Recognition of a bacterial methylated-DNA--[protein]-cysteine S-methyltransferase by a nanobody

The target, a bacterial methylated-DNA--[protein]-cysteine S-methyltransferase or one domain of it, had this sequence: MKKYPPFYQKAWKACMTIPPGQTRSYKWLAARAGNPKAARAAAIAMKNNPFAPLVPCHRVIRSDGSLGGYSGPGGIKRKMRLLRKESQRKKSNQ

The starting binder was a nanobody of 119 residues: QVQLQESGGGLVQAGGSLRLSCAASGTSIEYLNIGWYRQAPGKQREWVAGIDVLDNTNYADFVKGRFTISRDNAKNTVFLQMNSLKPEDTAVYYCNRYDIDTYEASDPWGKGTQVTVSS

Modelled complex:
């Protein structure tokens, strides 16, 4: 992690705090990483995430309310499947 | 390009019901957080209800169980079932995509659908 820009490190650490079955926006992530105006940089940090699934970038969605893309195989459909699996597990544990 | 179209408004007496529709084109509704907002004359637009991509819902306090939001992926539509309507519910209702963390809507807004509740 230390070989990456400090903002990326902060964004990845903030992303790790998102519970399974929940989502946050890139704006939220940027604010948690110390620069609330840097949502695009937060999105780039998630696209360049070398630590999946430890850093759960699939839990971050666009601020315009759309799911957004996923750089892994299967794209947006895989992102939705990962989120739904986590949501079902959360509901089962209640 | 994502477009949303509101429909289902009308004139109804107090205590009545209406079902509003938010139909999407240009993408699948299953990938969108969809929220309803309303604006009465002379007032600011306010949050009513929303449903996120995981079907989690959030309702404004004034709803108090009277409204139910749902998603129908086959119809590519989000519905707002409005029961026990009051004159205070009279407004233009808009649907829009929303930020999961702030509930801020995306520009631009649609034309909305008028709901008028007579006493």
């Amino acid at each position: 992690m230390k070989k990456y820009p400090p903002f990326y490190q902060k964004a990845w650490k903030a992303c790790m705090t998102i519970p399974p079955g929940q989502t946050r926006s890139y704006k939220w992530l940027a604010a948690r990483a110390g620069n609330p105006k840097a949502a695009r940089a937060a999105a780039i940090a998630m696209k360049n995430n070398p630590f999946a699934p430890l850093v759960p970038c699939h839990r971050v969605i666009r601020s315009d309310g759309s799911l957004g893309g996923y750089s892994g195989p299967g794209g947006i459909k895989r992102k939705m499947r990962l989120l739904r699996k986590e949501s079902q597990r959360k509901k089962s544990n209640q | 390009q994502v477009q949303l179209q509101e429909s289902g408004g009308g004139l109804v007496q107090a205590g009545g019901s209406l079902r509003l529709s938010c139909a999407a084109s240009g993408t699948s509704i299953e990938y969108l957080n969809i929220g309803w907002y309303r604006q009465a004359p002379g007032k600011q637009r306010e949050w009513v209800a929303g449903i996120d991509v995981l079907d989690n819902t959030n309702y404004a306090d004034f709803v108090k169980g009277r409204f139910t939001i749902s998603r129908d992926n086959a119809k590519n539509t989000v519905f707002l079932q409005m029961n026990s309507l009051k004159p205070e519910d009279t407004a233009v209702y808009y649907c829009n995509r929303y930020d999961i963390d702030t509930y801020e809507a995306s520009d631009p807004w649609g034309k909305g659908t008028q709901v008028t509740v007579s006493s």

The site combined target loop residues G21 to S25, I61 and S63 to L67 with helical residues including W28, M80, L83, R84 and S87. Numbering runs sequentially along each chain, without an antibody scheme. In the binder's CDR1, Y31 and N33 made backbone-to-backbone hydrogen bonds with target L67 and G65, and E30 formed a salt bridge with target R84. In CDR2, L54 rested against target L83 and S87. In CDR3, R97 paired with target D64, while D99, I100 and D101 lay across a patch that included target S63, R24 and S25.

All structures and binding outcomes here were computed, not measured. Each candidate was built from, and compared with, the best design so far, called the template.

With S28->A, the nanobody's predicted grip on the target loosened sharply. Binder S28, in CDR1, had no stable contact with the target, yet the alanine candidate could not be placed with confidence. The contacts did not explain this, although the lost hydroxyl may have helped to shape the loop.

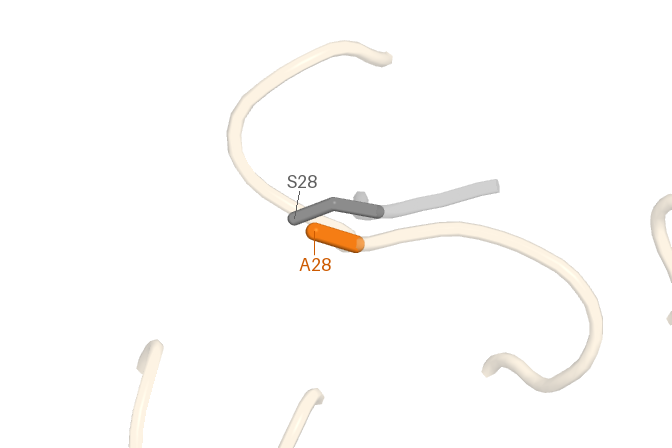
Binder S28->A is shown with the old side chain gray and the new one orange; target residues, blue in the close-ups, are too distant to appear here. Here and below, any dashes link polar atoms that lie close in one sampled model; only those that persist from model to model count as bonds in the text.

Judged against the template, E104->W conferred much weaker predicted binding. Binder E104, in CDR3, had only grazed target K27, and with tryptophan no reliable complex emerged. Lost attraction to the lysine or the bulk of the indole could have contributed, but so slight a contact left the cause uncertain.

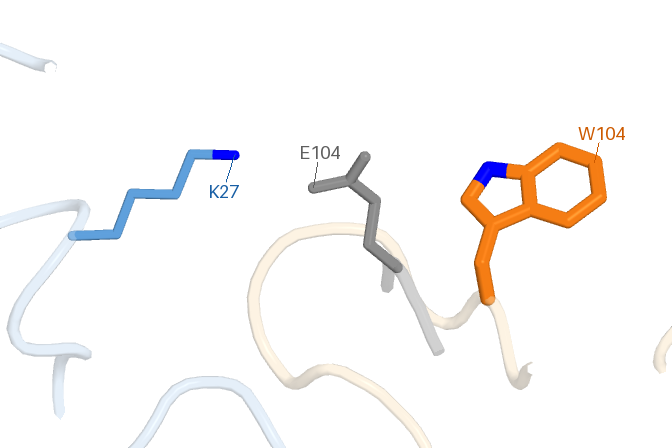
Binder E104->W is shown beside target K27.

Relative to the template, D99->N was predicted to strongly disfavor complex formation. Binder D99 had rested against target S63, whereas the asparagine candidate found no dependable binding geometry. The amide kept roughly the same size but removed a negative charge, which suggested that charge or hydrogen-bonding pattern mattered in this version of the loop.

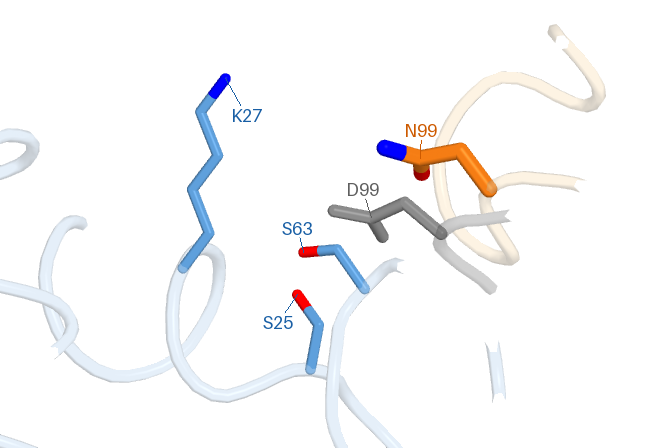
Binder D99->N is shown with target S25, K27 and S63.

Together, the substitutions D55->G, D99->N and D101->E boosted predicted affinity, and this candidate became the template. Binder position 55 had no stable target contact before or after. N99 now hydrogen-bonded to the backbone of target S63. E101 kept the aspartate's hydrogen bonds to target S25, including the one to its backbone, and its packing against R24 and W28, while adding packing against S25.

The asparagine that had been harmful alone was thus accommodated in company. Glutamate's extra methylene may have let CDR3 settle differently, but this candidate could not assign the gain to any one substitution.

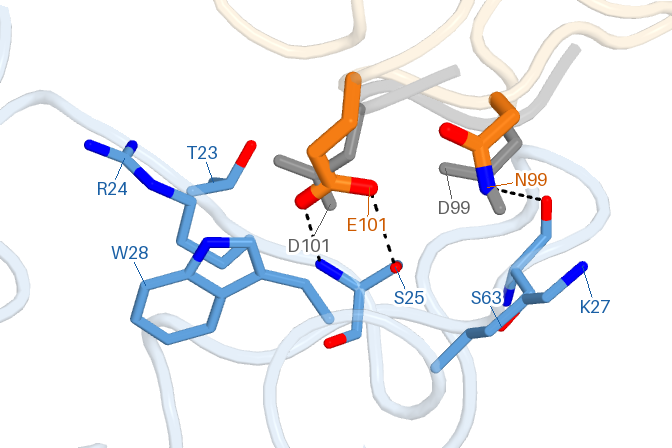
Binder D101->E and D99->N are shown with target T23, R24, S25, K27, W28 and S63.

The modelled grip of the I100->L candidate was far looser. Binder I100 had nestled against target R24 and I61, and leucine left the complex poorly defined. The two side chains are equal in size and similarly hydrophobic, so the result pointed to shape: branching next to the backbone may have fitted this surface or steadied the loop.

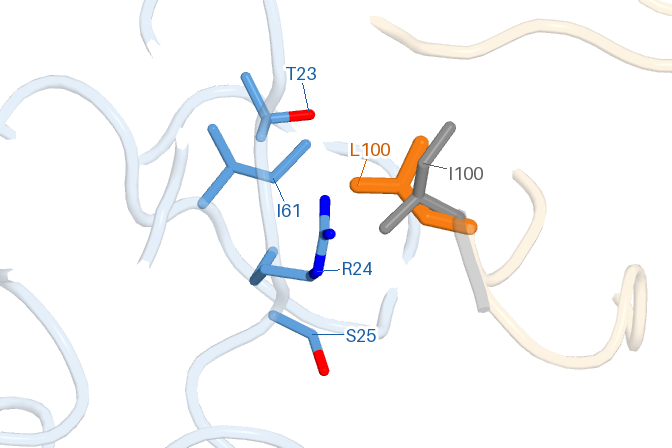
Binder I100->L is shown with target T23, R24, S25 and I61.

Compared with the template, L54->F conferred greatly diminished binding in the prediction. Binder L54 had leaned on target L83, a nonpolar contact at the helix, but the phenylalanine candidate had no convincing placement. A large, rigid ring was probably more than this position could accommodate.

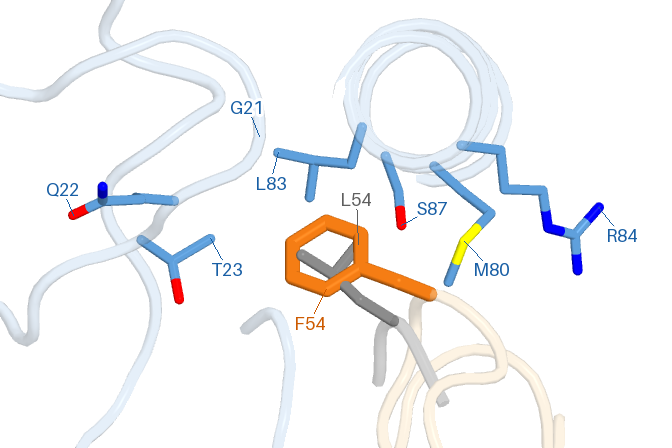
Binder L54->F is shown with target G21 to T23, M80, L83, R84 and S87.

The combination of Y31->F, L32->I and I100->P seemed, by computation, to heavily disfavor complex formation. In the template, binder Y31 lay against target L67, I76 and M80, L32 against target S66, and I100 against target R24 and I61. No trustworthy arrangement replaced these contacts. The candidate had lost a hydroxyl, shifted a branch point and constrained the CDR3 backbone with proline, and these effects could not be separated.

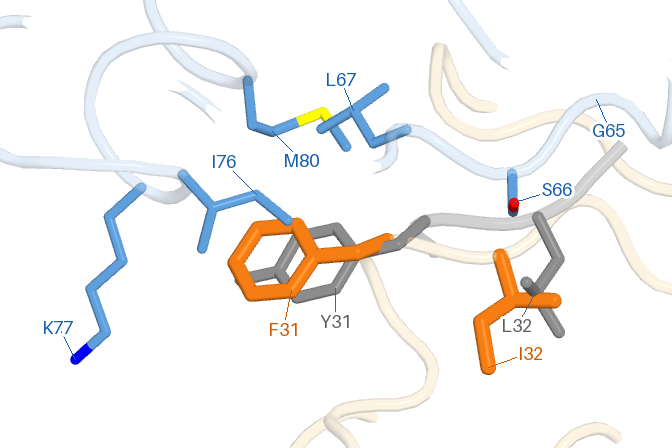
Binder Y31->F and L32->I are shown with target G65 to L67, I76, K77 and M80.

The R97->F substitution severely compromised predicted affinity. Binder R97 had both packed against target D64 and formed a salt bridge with it, and with phenylalanine the binding mode became uncertain. A neutral ring offers a carboxylate neither a countercharge nor a good hydrogen-bond donor, which was the likely difficulty.

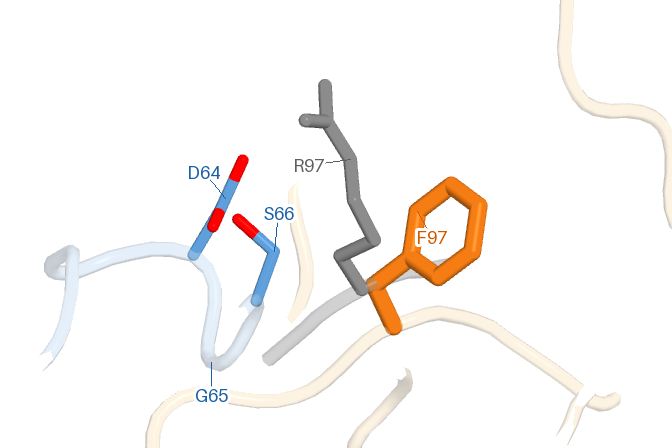
Binder R97->F is shown with target D64, G65 and S66.

With L32->F, Y98->N and I100->L, the computed grip slackened greatly. Binder L32 had contacted target S66, Y98 had brushed target D64 and G65, and I100 had lain against target R24 and I61. The candidate could not be positioned reliably. I100->L had already been damaging alone and might have sufficed, so little could be concluded about the other two.

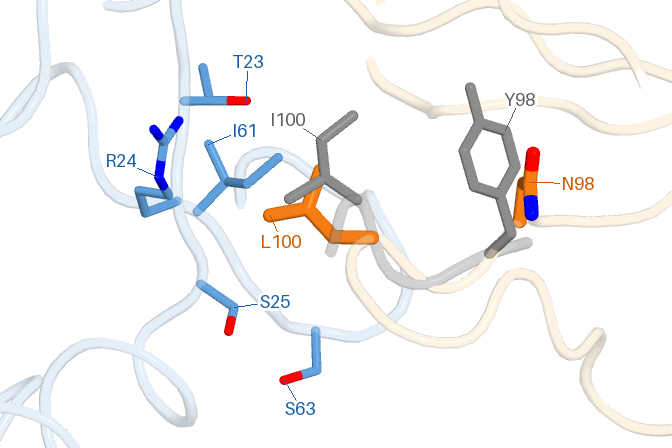
Binder I100->L and Y98->N are shown with target T23 to S25, I61 and S63.

Judged against the template, L32->F, N33->D and S106->N conferred far poorer predicted binding. All three original residues addressed one target loop: L32 touched its S66, N33 paired backbones with its G65, and S106 hydrogen-bonded to the backbone of its D64. No well-defined complex remained. A new carboxylate near acidic target D64 may have been unfavorable, though the larger side chains at the other two positions were also suspect.

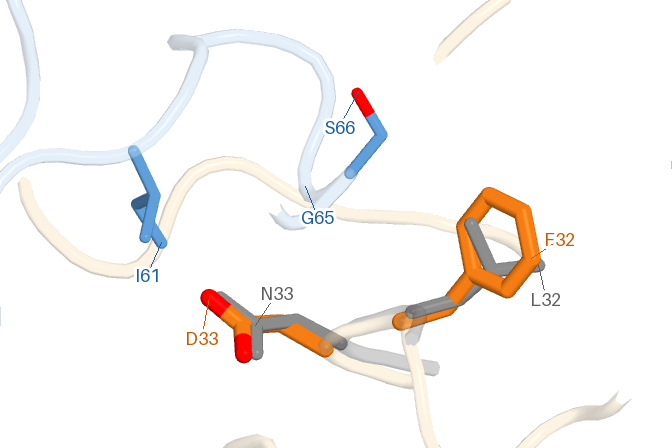
Binder N33->D and L32->F are shown with target I61, G65 and S66.

Relative to the template, the reversion E101->D was predicted to disfavor the complex by a wide margin. Binder E101 had hydrogen-bonded to target S25 and lain against R24, S25 and W28, whereas the shorter acid gave no secure placement. Since charge was unchanged, reach was the probable issue. Aspartate had made similar contacts in the starting design, however, so the need for glutamate was established only alongside binder G55 and N99.

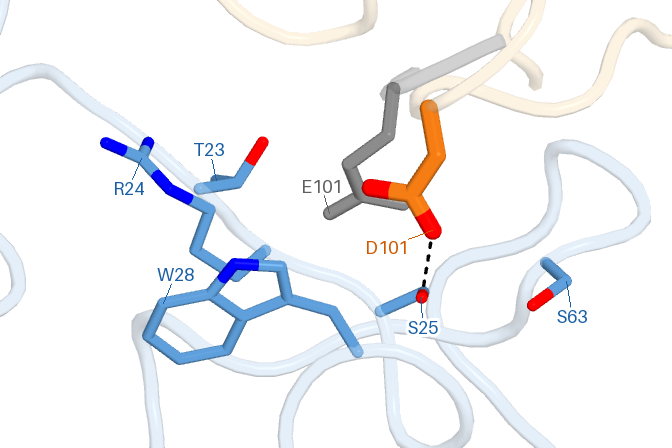
Binder E101->D is shown with target T23 to S25, W28 and S63.

The substitutions E30->F, L54->E and Y98->E badly compromised expected affinity. They removed the binder's salt-bridge partner for target R84, put a charge where leucine had met target L83, and introduced an acid where tyrosine had skimmed target D64 and G65. The resulting complex was ill-defined. Each change was a plausible liability, but none was isolated.

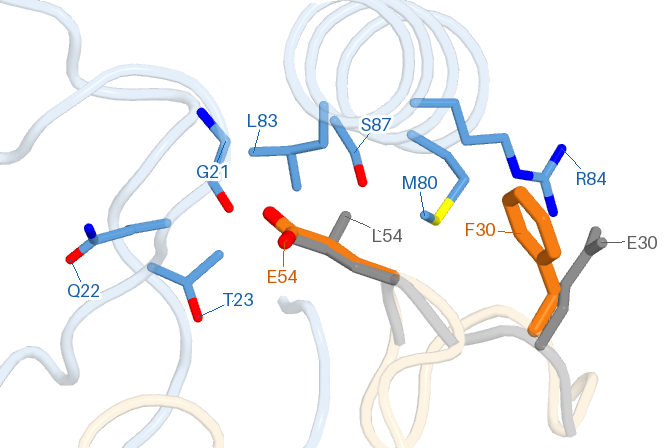
Binder L54->E and E30->F, overlaid on the earlier design's pose, are shown with target G21 to T23, M80, L83, R84 and S87.

The predicted grip of the N99->Y candidate weakened drastically. Binder N99 had hydrogen-bonded to the backbone of target S63, and tyrosine yielded no credible bound arrangement. Its hydroxyl lies much farther from the main chain than the amide does, so it probably could not reproduce that bond, and its ring may have crowded the loop.

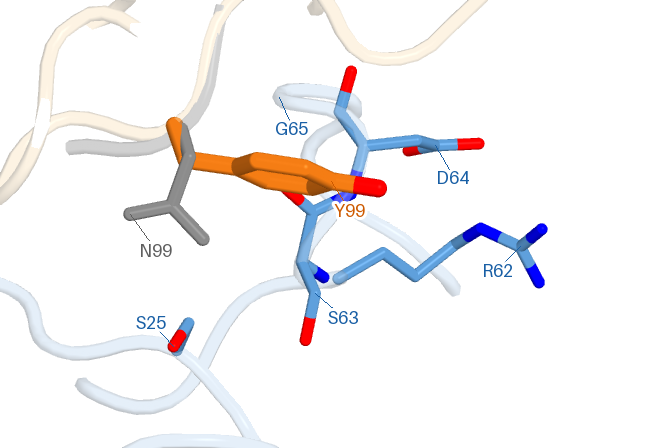
Binder N99->Y, overlaid on the earlier design's pose, is shown with target S25 and R62 to G65.

Set against the template, L54->V conferred improved predicted binding and was carried forward. Valine retained the contact with target L83, and its backbone gained a hydrogen bond to target S87. Nearby, binder N56 acquired a hydrogen bond to the backbone of target G21. The shorter side chain may have allowed CDR2 to sit closer, a reading consistent with the earlier loss on introducing phenylalanine.

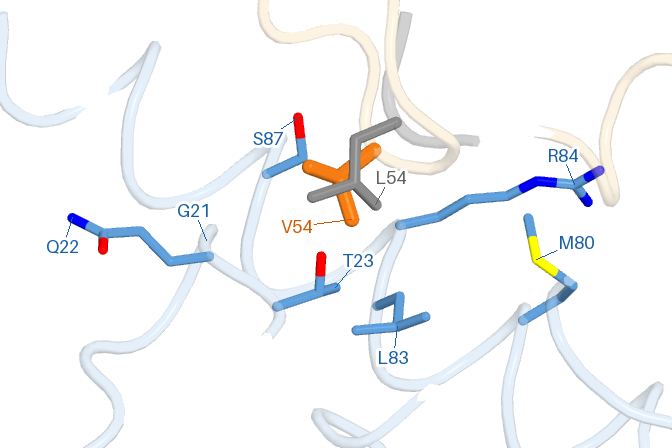
Binder L54->V is shown with target G21 to T23, M80, L83, R84 and S87.

Relative to this new template, R97->S seemed in the model to strongly disfavor complex formation. The arginine's salt bridge and packing with target D64 gave way to an unresolved binding mode. A small polar residue had now fared as poorly as a large aromatic one, suggesting that the position needed a positive charge on a long side chain.

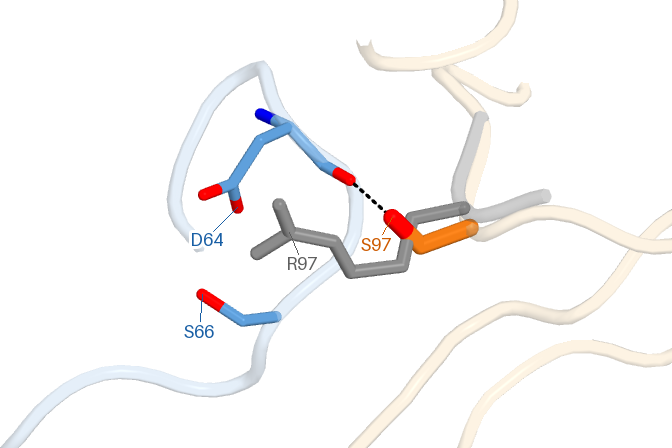
Binder R97->S is shown with target D64 and S66.

The R97->K substitution spared predicted affinity, leaving it about the same. Lysine preserved both the packing and the salt bridge with target D64, supporting the inference that a long cation was what mattered. Binder S106 lost its hydrogen bond to the D64 backbone without evident net cost. The template kept arginine.

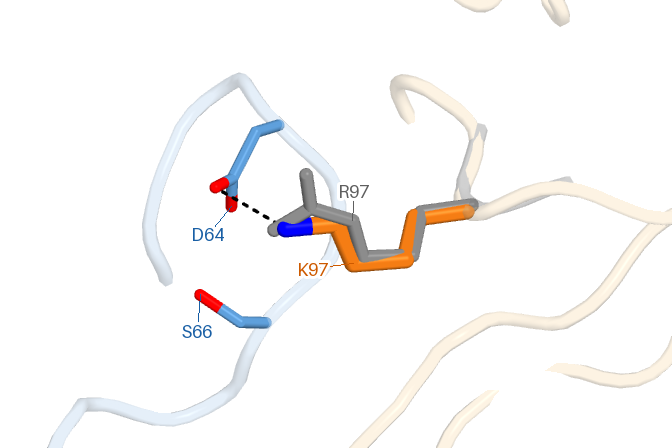
Binder R97->K is shown with target D64 and S66.

The computed grip of the Y98->F candidate neither tightened nor loosened appreciably. Either ring made only glancing contact with target D64 and G65, so the tyrosine hydroxyl appeared to contribute little at the interface. Y98 remained in the template.

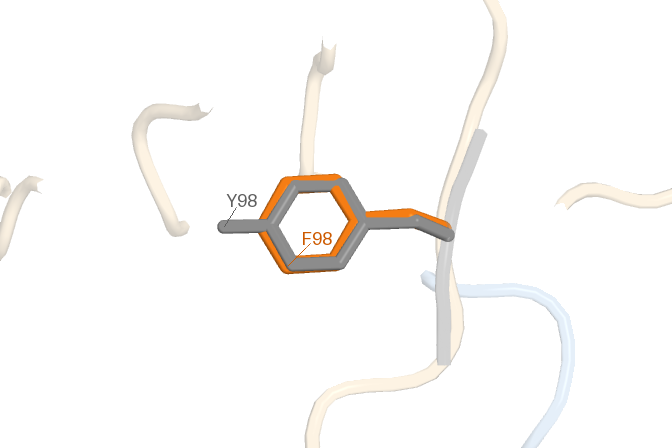
Binder Y98->F is shown with no target residue near enough to be drawn.

Judged against the template, E30->G conferred essentially no change in predicted binding, and it was not adopted. The salt bridge to target R84 disappeared, glycine merely grazed target M80, and binder S106 again lost its bond to the backbone of target D64. This ion pair therefore seemed much less important than the one at binder position 97, perhaps because its attraction barely repaid the cost of drawing two charges away from water.

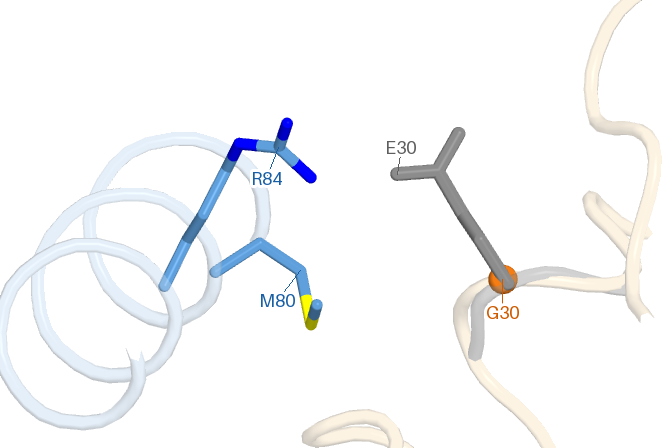
Binder E30->G is shown with target M80 and R84.

Relative to the template, V53->I was predicted to favor complex formation, and it was adopted. Binder V53, in CDR2, had only just reached target T23, G65, L67, M80 and L83. Isoleucine, larger by one carbon, packed against target I61, L67 and M80. Binder I100 also recovered the packing against target I61 seen in earlier templates. The added carbon appeared to fill a hydrophobic space between the target's loop and helix that valine had left partly empty.

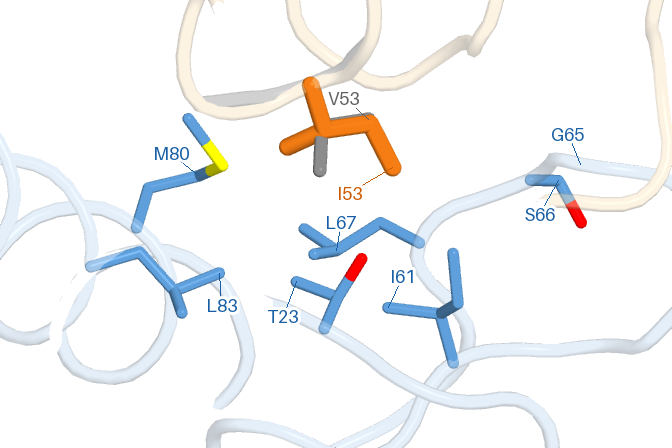
Binder V53->I is shown with target T23, I61, G65 to L67, M80 and L83.

That candidate was the best overall, with a confidently modelled interface and far better predicted binding than the starting nanobody. It carried V53->I, L54->V, D55->G, D99->N and D101->E, giving this sequence: QVQLQESGGGLVQAGGSLRLSCAASGTSIEYLNIGWYRQAPGKQREWVAGIDIVGNTNYADFVKGRFTISRDNAKNTVFLQMNSLKPEDTAVYYCNRYNIETYEASDPWGKGTQVTVSS

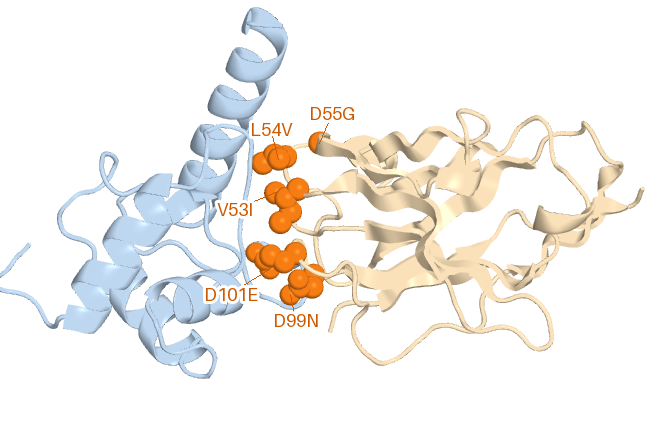
The whole final complex is shown with the target pale blue, the binder pale orange and the side chains that differ from the start as orange spheres.

The predictions favored a binder that joined closely fitted aliphatic side chains to a few well-placed polar anchors. Isoleucine suited binder position 53, against target I61, L67 and M80, while the smaller valine suited position 54, beside target L83. Position 100 preferred isoleucine even to leucine. Position 97 called for arginine or lysine opposite target D64. Glutamate at 101, engaging target S25 and W28, went with asparagine at 99, bonded to the backbone of target S63. Binder Y31, L32 and N33 held the target's G65 to L67 stretch, although they were varied only in combinations and their individual requirements remained open.

The binder's salt bridge from E30 and hydroxyl on Y98 each appeared dispensable. The predictions argued against aromatic bulk at binder positions 54, 99 and 104, against losing the positive charge at 97, and against pairing N99 with the shorter D101. They also favored keeping binder S28 and E104, where little or no contact with the target had not made a residue safe to replace.